# Mutating a minibinder against a response regulatory domain

Our target is a response regulatory domain-containing protein from a Betaproteobacteria bacterium.

The target sequence: MENTKVLVADVPEEDEKIRECLPDHELVFVRTLSDAIRALRANGYRLVVIGMHFDESRMFELLQYTKALPAYKDVPVICVQCLEMGLAEAVLKNMDDAVKALGGTAFVDLRDHALHFRSHCQFLEQLATGNTGLSPN

The starting binder: QKYNKRLFMWIILFMVIDEVKKSGKNVDLEYIFELLKIYFKKQGISDKDIKFGIKIFKILYKKIKKQ

Here is the predicted structure of the unmutated complex.
Amino acid sequence: MENTKVLVADVPEEDEKIRECLPDHELVFVRTLSDAIRALRANGYRLVVIGMHFDESRMFELLQYTKALPAYKDVPVICVQCLEMGLAEAVLKNMDDAVKALGGTAFVDLRDHALHFRSHCQFLEQLATGNTGLSPN
Amino acid sequence: QKYNKRLFMWIILFMVIDEVKKSGKNVDLEYIFELLKIYFKKQGISDKDIKFGIKIFKILYKKIKKQ
């Protein structure tokens, strides 16, 4: 099986937003930590996307697990927010810092009204295709 | 929207880290952790989740201490 798939660990409510950002990629959706772990061990994924609400908010647990796997050392893991939660800017900043400290790429705002939604979608797509390493900015 | 207990824990932890940033150097972390443990236990958050949350807090705190 080709390593062109994207693992999406999230709640169903966020699926359509993620499909909108990654329309040309094969997405594998998992809903629980157990299923995510089984998927990670059974296949190689090019990108792992973890939503803030994944499996009763086990986002950080899955992130830490994924980055502890040798096969995923260099695979981008990106954490996303697609649903409005009314969280303070400082909380979101600390969440991004925590994601990065655990080896994740970033915590990215994919809400429709987000100022940079389009560029954040493009960033996800670039990670899924592997092109970000070919074009330095 | 309504938070589950684990998301609630993360929000509180990240709010507390913000307050620690504002307080500067003289923060008694062991006291803060004991208060957080007591509070989160009363909210029904598991010991495993609390331990993991405090671990992440400590990682972020070390980044704050780097100038």

Every structure and binding effect here is a computed estimate that awaits experimental confirmation.

Round 1. We begin with three binder mutations, N4M, I17E and I56F, under which interaction with the target is predicted to be strongly disfavoured. In the starting design, loop residue N4 hydrogen-bonds to target S57, I17 in helix 1 touches target N94, and I56 in helix 3 meets target L102. The variant has no reliable pose, so we can't assign blame. The starting design remains our best so far, the incumbent.

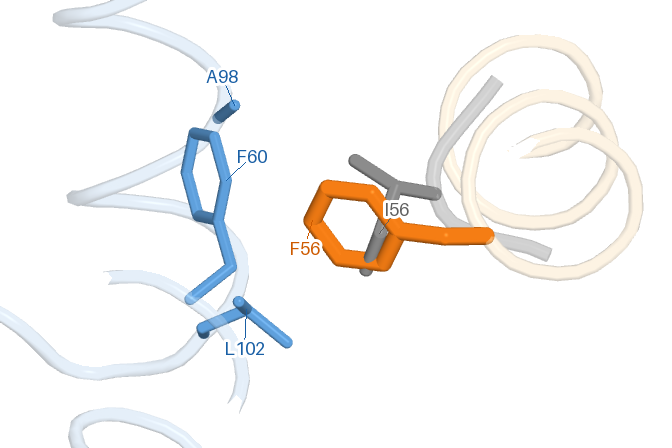
I56F beside target F60, A98 and L102, with the old side chain gray, the new one orange and target residues blue. The close-ups each come from a single predicted structure, whose polar contacts are dashed; a bond that most other predictions lack is treated as absent in the text.

Round 2. Under F14Y, predicted binding is much worse. F14, in helix 1, nestles among target F60, V91, N94, M95 and A98. Tyrosine keeps all those contacts, although binder K48 loses its salt bridge to target E61. Perhaps the added hydroxyl is costly to bury in such a greasy patch.

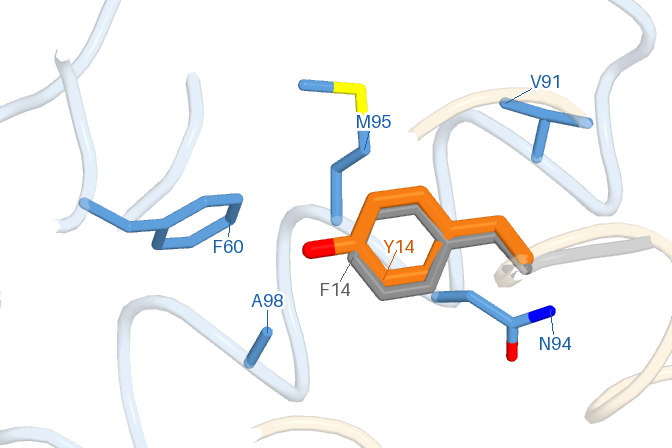
F14Y among target F60, V91, N94, M95 and A98.

Round 3. After Y3L, N4V and I17Q, modelled binding deteriorates sharply. Leucine cannot supply the side-chain hydrogen bond Y3 makes to the backbone of target M85, nor can valine replace N4's bond to target S57. That may loosen the binder's opening loop, but without a trustworthy pose we are guessing.

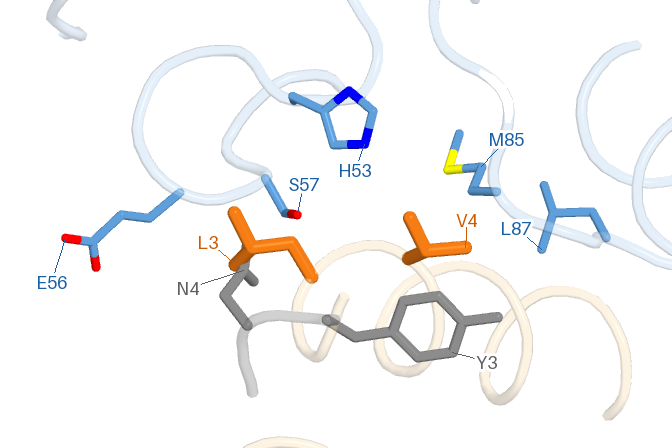
Y3L and N4V near target H53, E56, S57, M85 and L87.

Round 4. With K21V, I56P and K63R, we expect the interaction to be heavily disfavoured. Valine gives up K21's hydrogen bond to target N94, while position 63 stays peripheral. Proline trades target L102 for F60, and nearby, binder K48 loses its salt bridge and binder F52 leaves target F60 and Q64. Proline may be distorting helix 3, though it isn't tested alone.

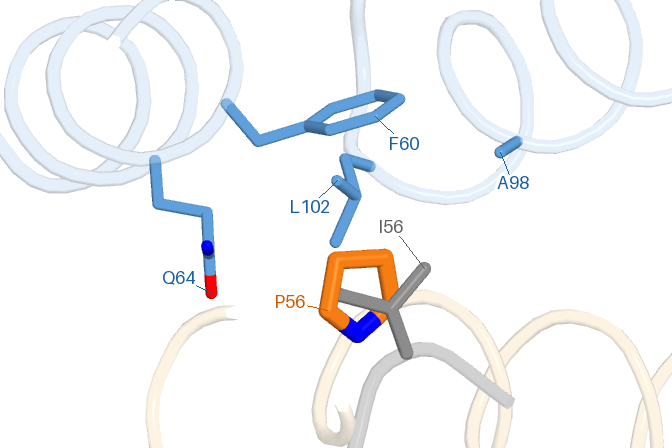
I56P with target F60, Q64, A98 and L102.

Round 5. Under N4T, V20I and F52L, computed binding is better. Threonine preserves the contact with target E56 and the hydrogen bond to target S57. Position 20 has no lasting contact either way. In helix 3, the smaller L52 lets go of target Q64 but keeps F60 and E61, and binder I56 now reaches target F60 too. The helix may fit more snugly, but we can't divide the credit. All three mutations enter the new incumbent.

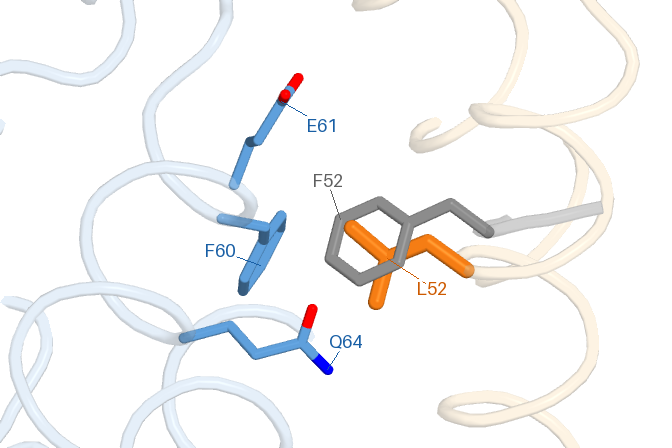
F52L against target F60, E61 and Q64.

Round 6. Predicted binding after I17V remains comparable. Valine touches target N94 just as isoleucine does, so the extra carbon seems dispensable. We keep the incumbent, with I17.

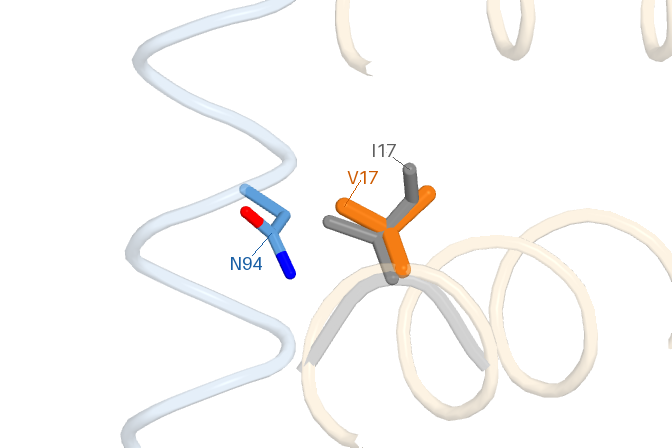
I17V next to target N94.

Round 7. Under the R6E, I17L and K48L variant, the modelled interaction is disfavoured. R6, in helix 1, lies along target S57 and R58 and hydrogen-bonds to the backbone of target E56. Glutamate escapes the like charge of R58, only to lose those contacts and face E56, another like charge. Meanwhile L48 cannot pair with target E61, L17 only grazes target N94, and binder K21 loses its bond there. A few gains elsewhere apparently don't compensate.

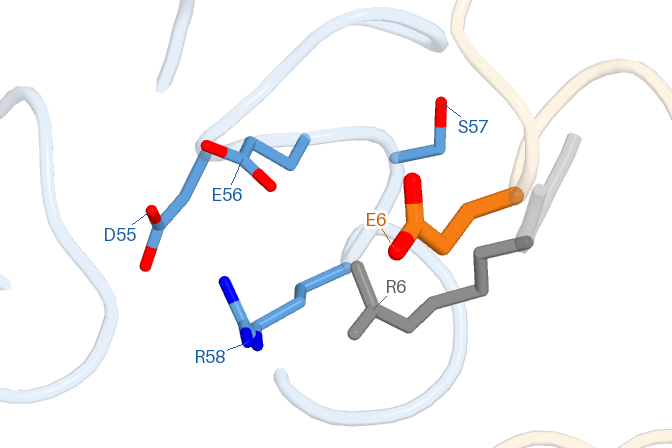
R6E near target D55, E56, S57 and R58.

Round 8. With D18T, K55R and I56E, computed binding is far worse. In the incumbent, D18 rests on target A90, K55 brushes target Q64, and I56 sits against target F60 and L102. A charge between those two hydrophobic residues is a natural suspect, but no dependable pose emerges to check it.

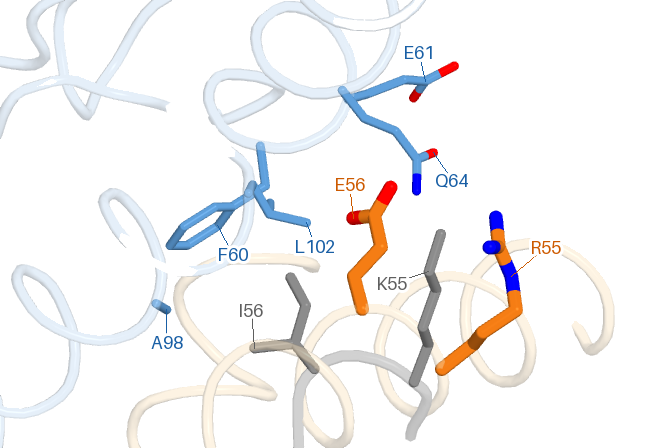
I56E and K55R, laid onto the earlier design's pose, near target F60, E61, Q64, A98 and L102.

Round 9. After D18I, I56K and L60F, expected binding deteriorates severely. Position 56 now carries the opposite charge, and a bulky ring replaces the binder's L60, which lies against target D97 and A98. Buried charge or crowding could be responsible; again the pose is too uncertain to say.

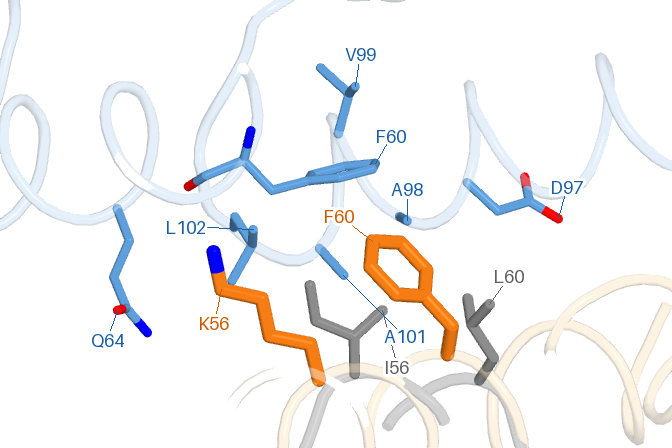
L60F and I56K, laid onto the earlier design's pose, near target F60, Q64, D97, A98, A101 and L102.

Round 10. Under F14L, the interaction is predicted to be disfavoured. Leucine keeps target V91, N94 and M95, along with the backbone hydrogen bond to N94, but no longer reaches F60 or A98. Being hydrophobic seems insufficient here: the ring spans more of the patch.

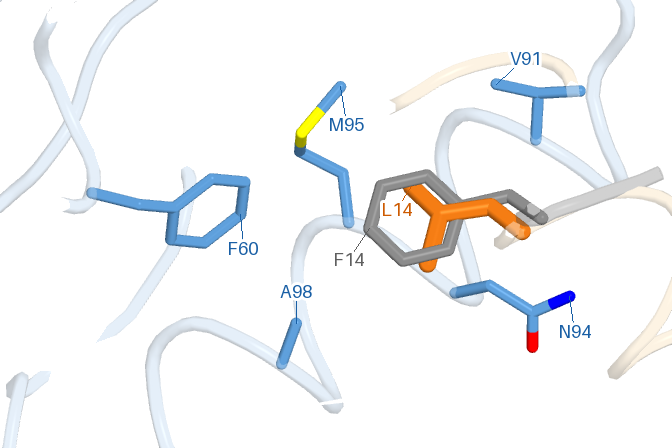
F14L among target F60, V91, N94, M95 and A98.

Round 11. Under K2G, modelled binding is essentially unaffected. Lysine and glycine both just skim target M85 from the opening loop, suggesting that the lysine side chain contributes little. Binder Y3 and I11 pick up contacts with target L87 and V91 respectively, to no clear benefit, so the incumbent stands.

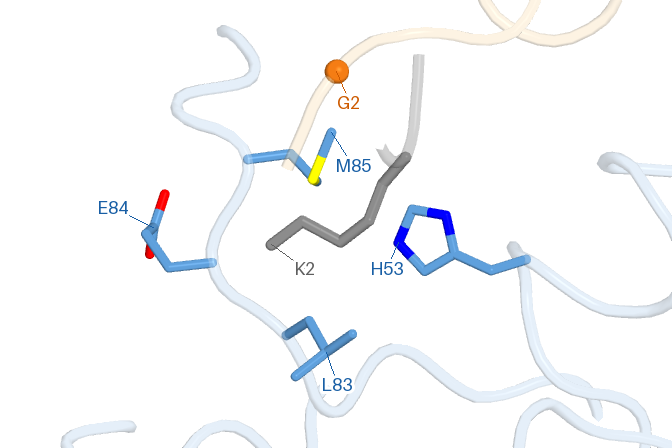
K2G near target H53, L83, E84 and M85.

Round 12. Computed binding after K2L, L7N and F14H falls steeply. Two of these make helix 1 more polar: L7 normally meets target M52, and F14 fills its hydrophobic patch. That is a plausible cause, but with no convincing pose we can't judge any mutation individually.

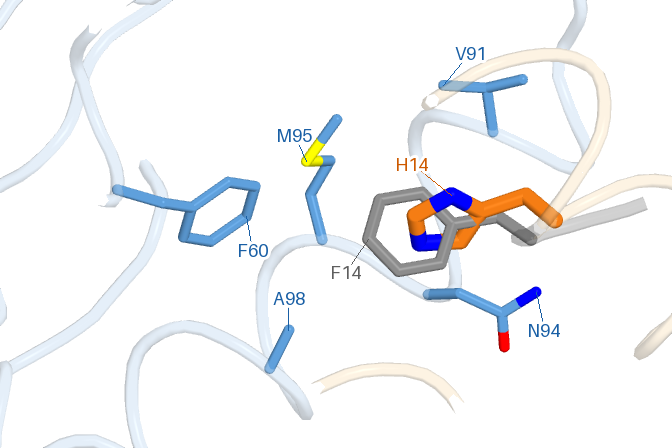
F14H with target F60, V91, N94, M95 and A98.

Round 13. With K2S, R6Y and K21Q, we predict a strongly disfavoured interaction. Tyrosine looks comfortable, lying along target E56, S57 and R58 and exchanging the hydrogen bond to E56 for one to R58. But S2 and Q21 make no sustained contact, whereas the incumbent's K21 bonds to target N94 and pairs with target D97. Those losses may matter, though the contacts don't clearly explain so large a drop.

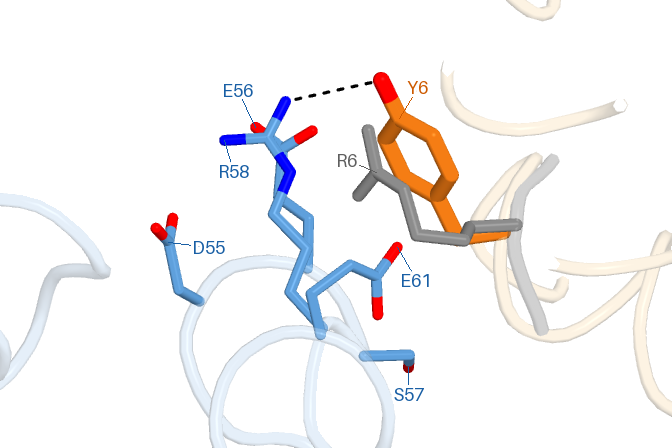
R6Y beside target D55, E56, S57, R58 and E61.

Round 14. Under K2L alone, predicted binding is better. Where lysine only skims target M85, leucine settles against target V11 and H53, and its backbone hydrogen-bonds to H53. It appears to give the loop an extra anchor. Notice that this mutation is also in round 12, where its companions presumably mask the benefit. K2L joins the incumbent.

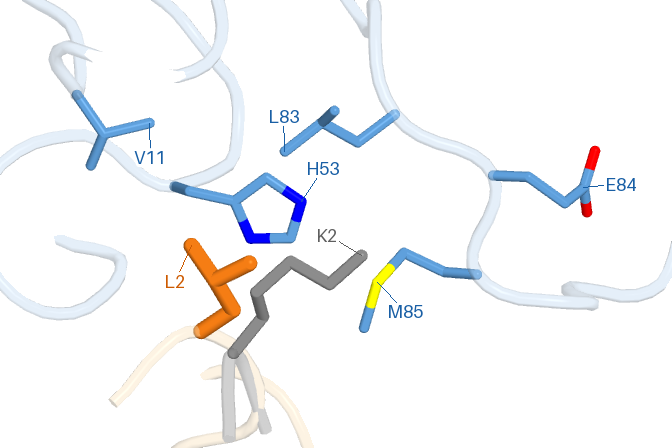
K2L with target V11, H53, L83, E84 and M85.

Round 15. After W10Y, modelled binding stays comparable. Both residues lean from helix 1 onto target F60, so either aromatic seems to serve. Compare position 14, where tyrosine is costly. We retain W10.

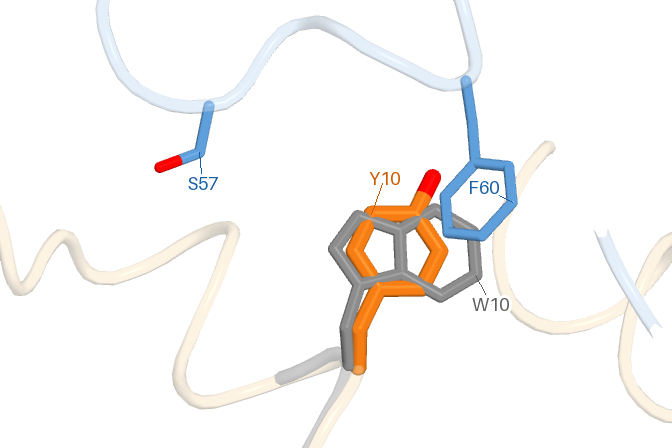
W10Y beside target S57 and F60.

Round 16. Under the F14I, I17S and K48A variant, the computed interaction is greatly disfavoured. I14 still touches most of the patch, but loses target V91 and the backbone bond to target N94. S17 gives up a marginal contact, and A48 forfeits the salt bridge to target E61. Binder I11 and D18 also leave target L87 and A90, hinting that helix 1 shifts.

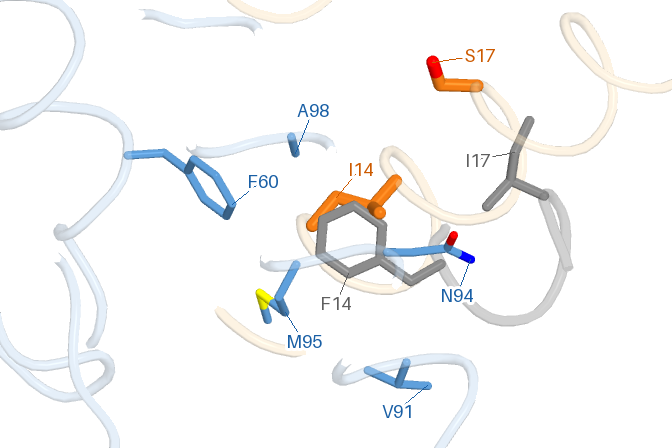
F14I and I17S near target F60, V91, N94, M95 and A98.

Round 17. Under L7A, expected binding is much worse. Leucine presses against target M52; alanine falls short and merely brushes target S57. Because this is the only mutation, we can infer that leucine's hydrophobic bulk matters a great deal, despite its modest-looking contact.

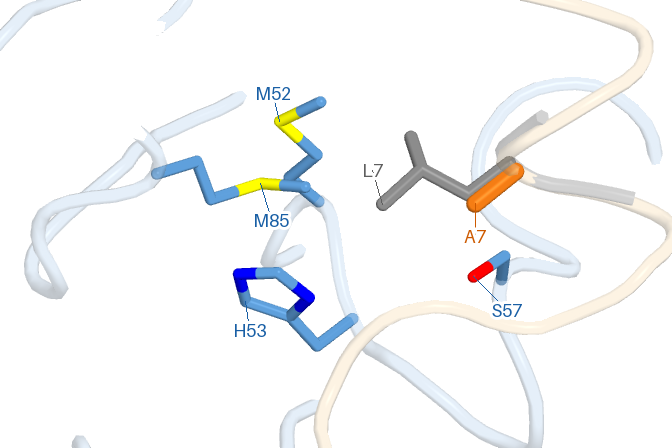
L7A near target M52, H53, S57 and M85.

Round 18. Predicted binding after Q1H, R6I and K63A is about the same. Positions 1 and 63 have little contact to lose. Isoleucine keeps target S57 and R58, shedding both the hydrogen bond to target E56 and the like charge beside R58, while binder K55 gains a bond to target Q64. These effects may cancel. The incumbent is unchanged.

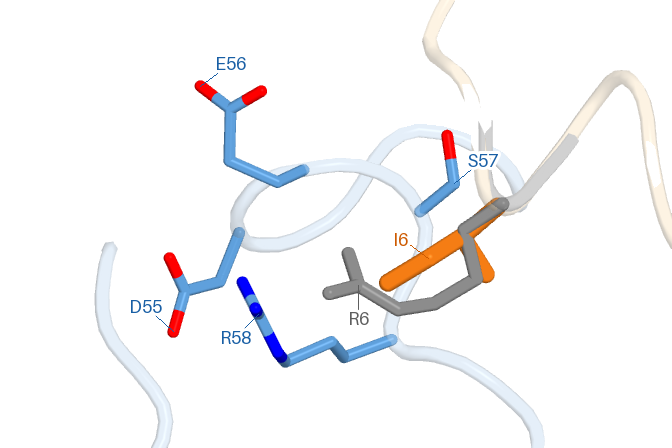
R6I alongside target D55, E56, S57 and R58.

Round 19. With I11Q, D18G and I56W, the modelled interaction is sharply disfavoured. Q11 keeps target L87 and adds V91, but brings a polar amide to hydrophobic partners. G18 loses target A90, and glycine tends to weaken helices. Tryptophan spreads across target F60, E61, Q64 and L102, while binder L52 loses target F60 and K48 loses its salt bridge. The large ring may be displacing its neighbours, though any of the three mutations could contribute.

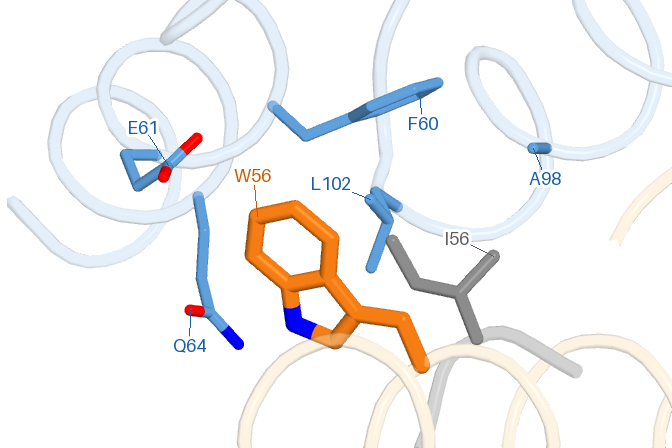
I56W against target F60, E61, Q64, A98 and L102.

Our best design, then, comes from round 14. It carries K2L, N4T, V20I and F52L, has a confidently modelled interface, and is predicted to bind better than the starting design.

Its sequence: QLYTKRLFMWIILFMVIDEIKKSGKNVDLEYIFELLKIYFKKQGISDKDIKLGIKIFKILYKKIKKQ

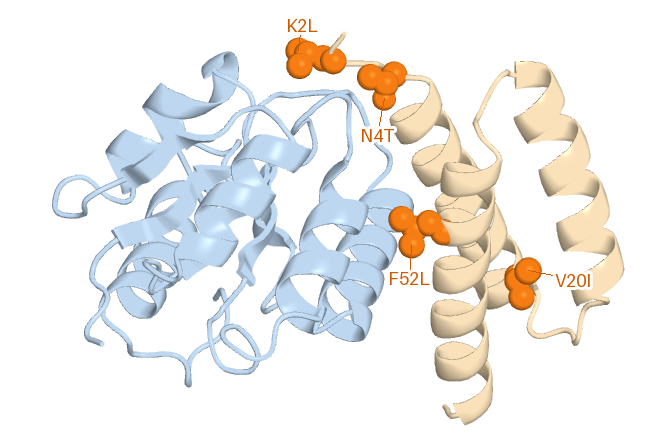
The final complex, with the target pale blue, the binder pale orange and side chains that differ from the start as orange spheres.

So what does this target want? The predictions favour hydrophobic side chains of well-matched size. The clearest evidence comes from single mutations in the binder: phenylalanine at 14, spanning target F60, V91, M95 and A98; leucine at 7, on target M52; and leucine at 2, on target V11 and H53. An aromatic at 10, together with L52 and I56, surrounds target F60, while binder I11 and L60 cover target L87 and A98.

Around that core, the predictions favour a hydrogen-bonding residue such as threonine at 4, for target S57, and lysine at 48, for target E61, although neither is tested alone. Position 17 accepts valine, and positions 1, 6 and 63 tolerate at least some change.

They argue against shrinking L7, and against shrinking F14 or adding a hydroxyl to it. Charge, proline and large rings at 56 also look best avoided, with the caveat that each appears only alongside other mutations.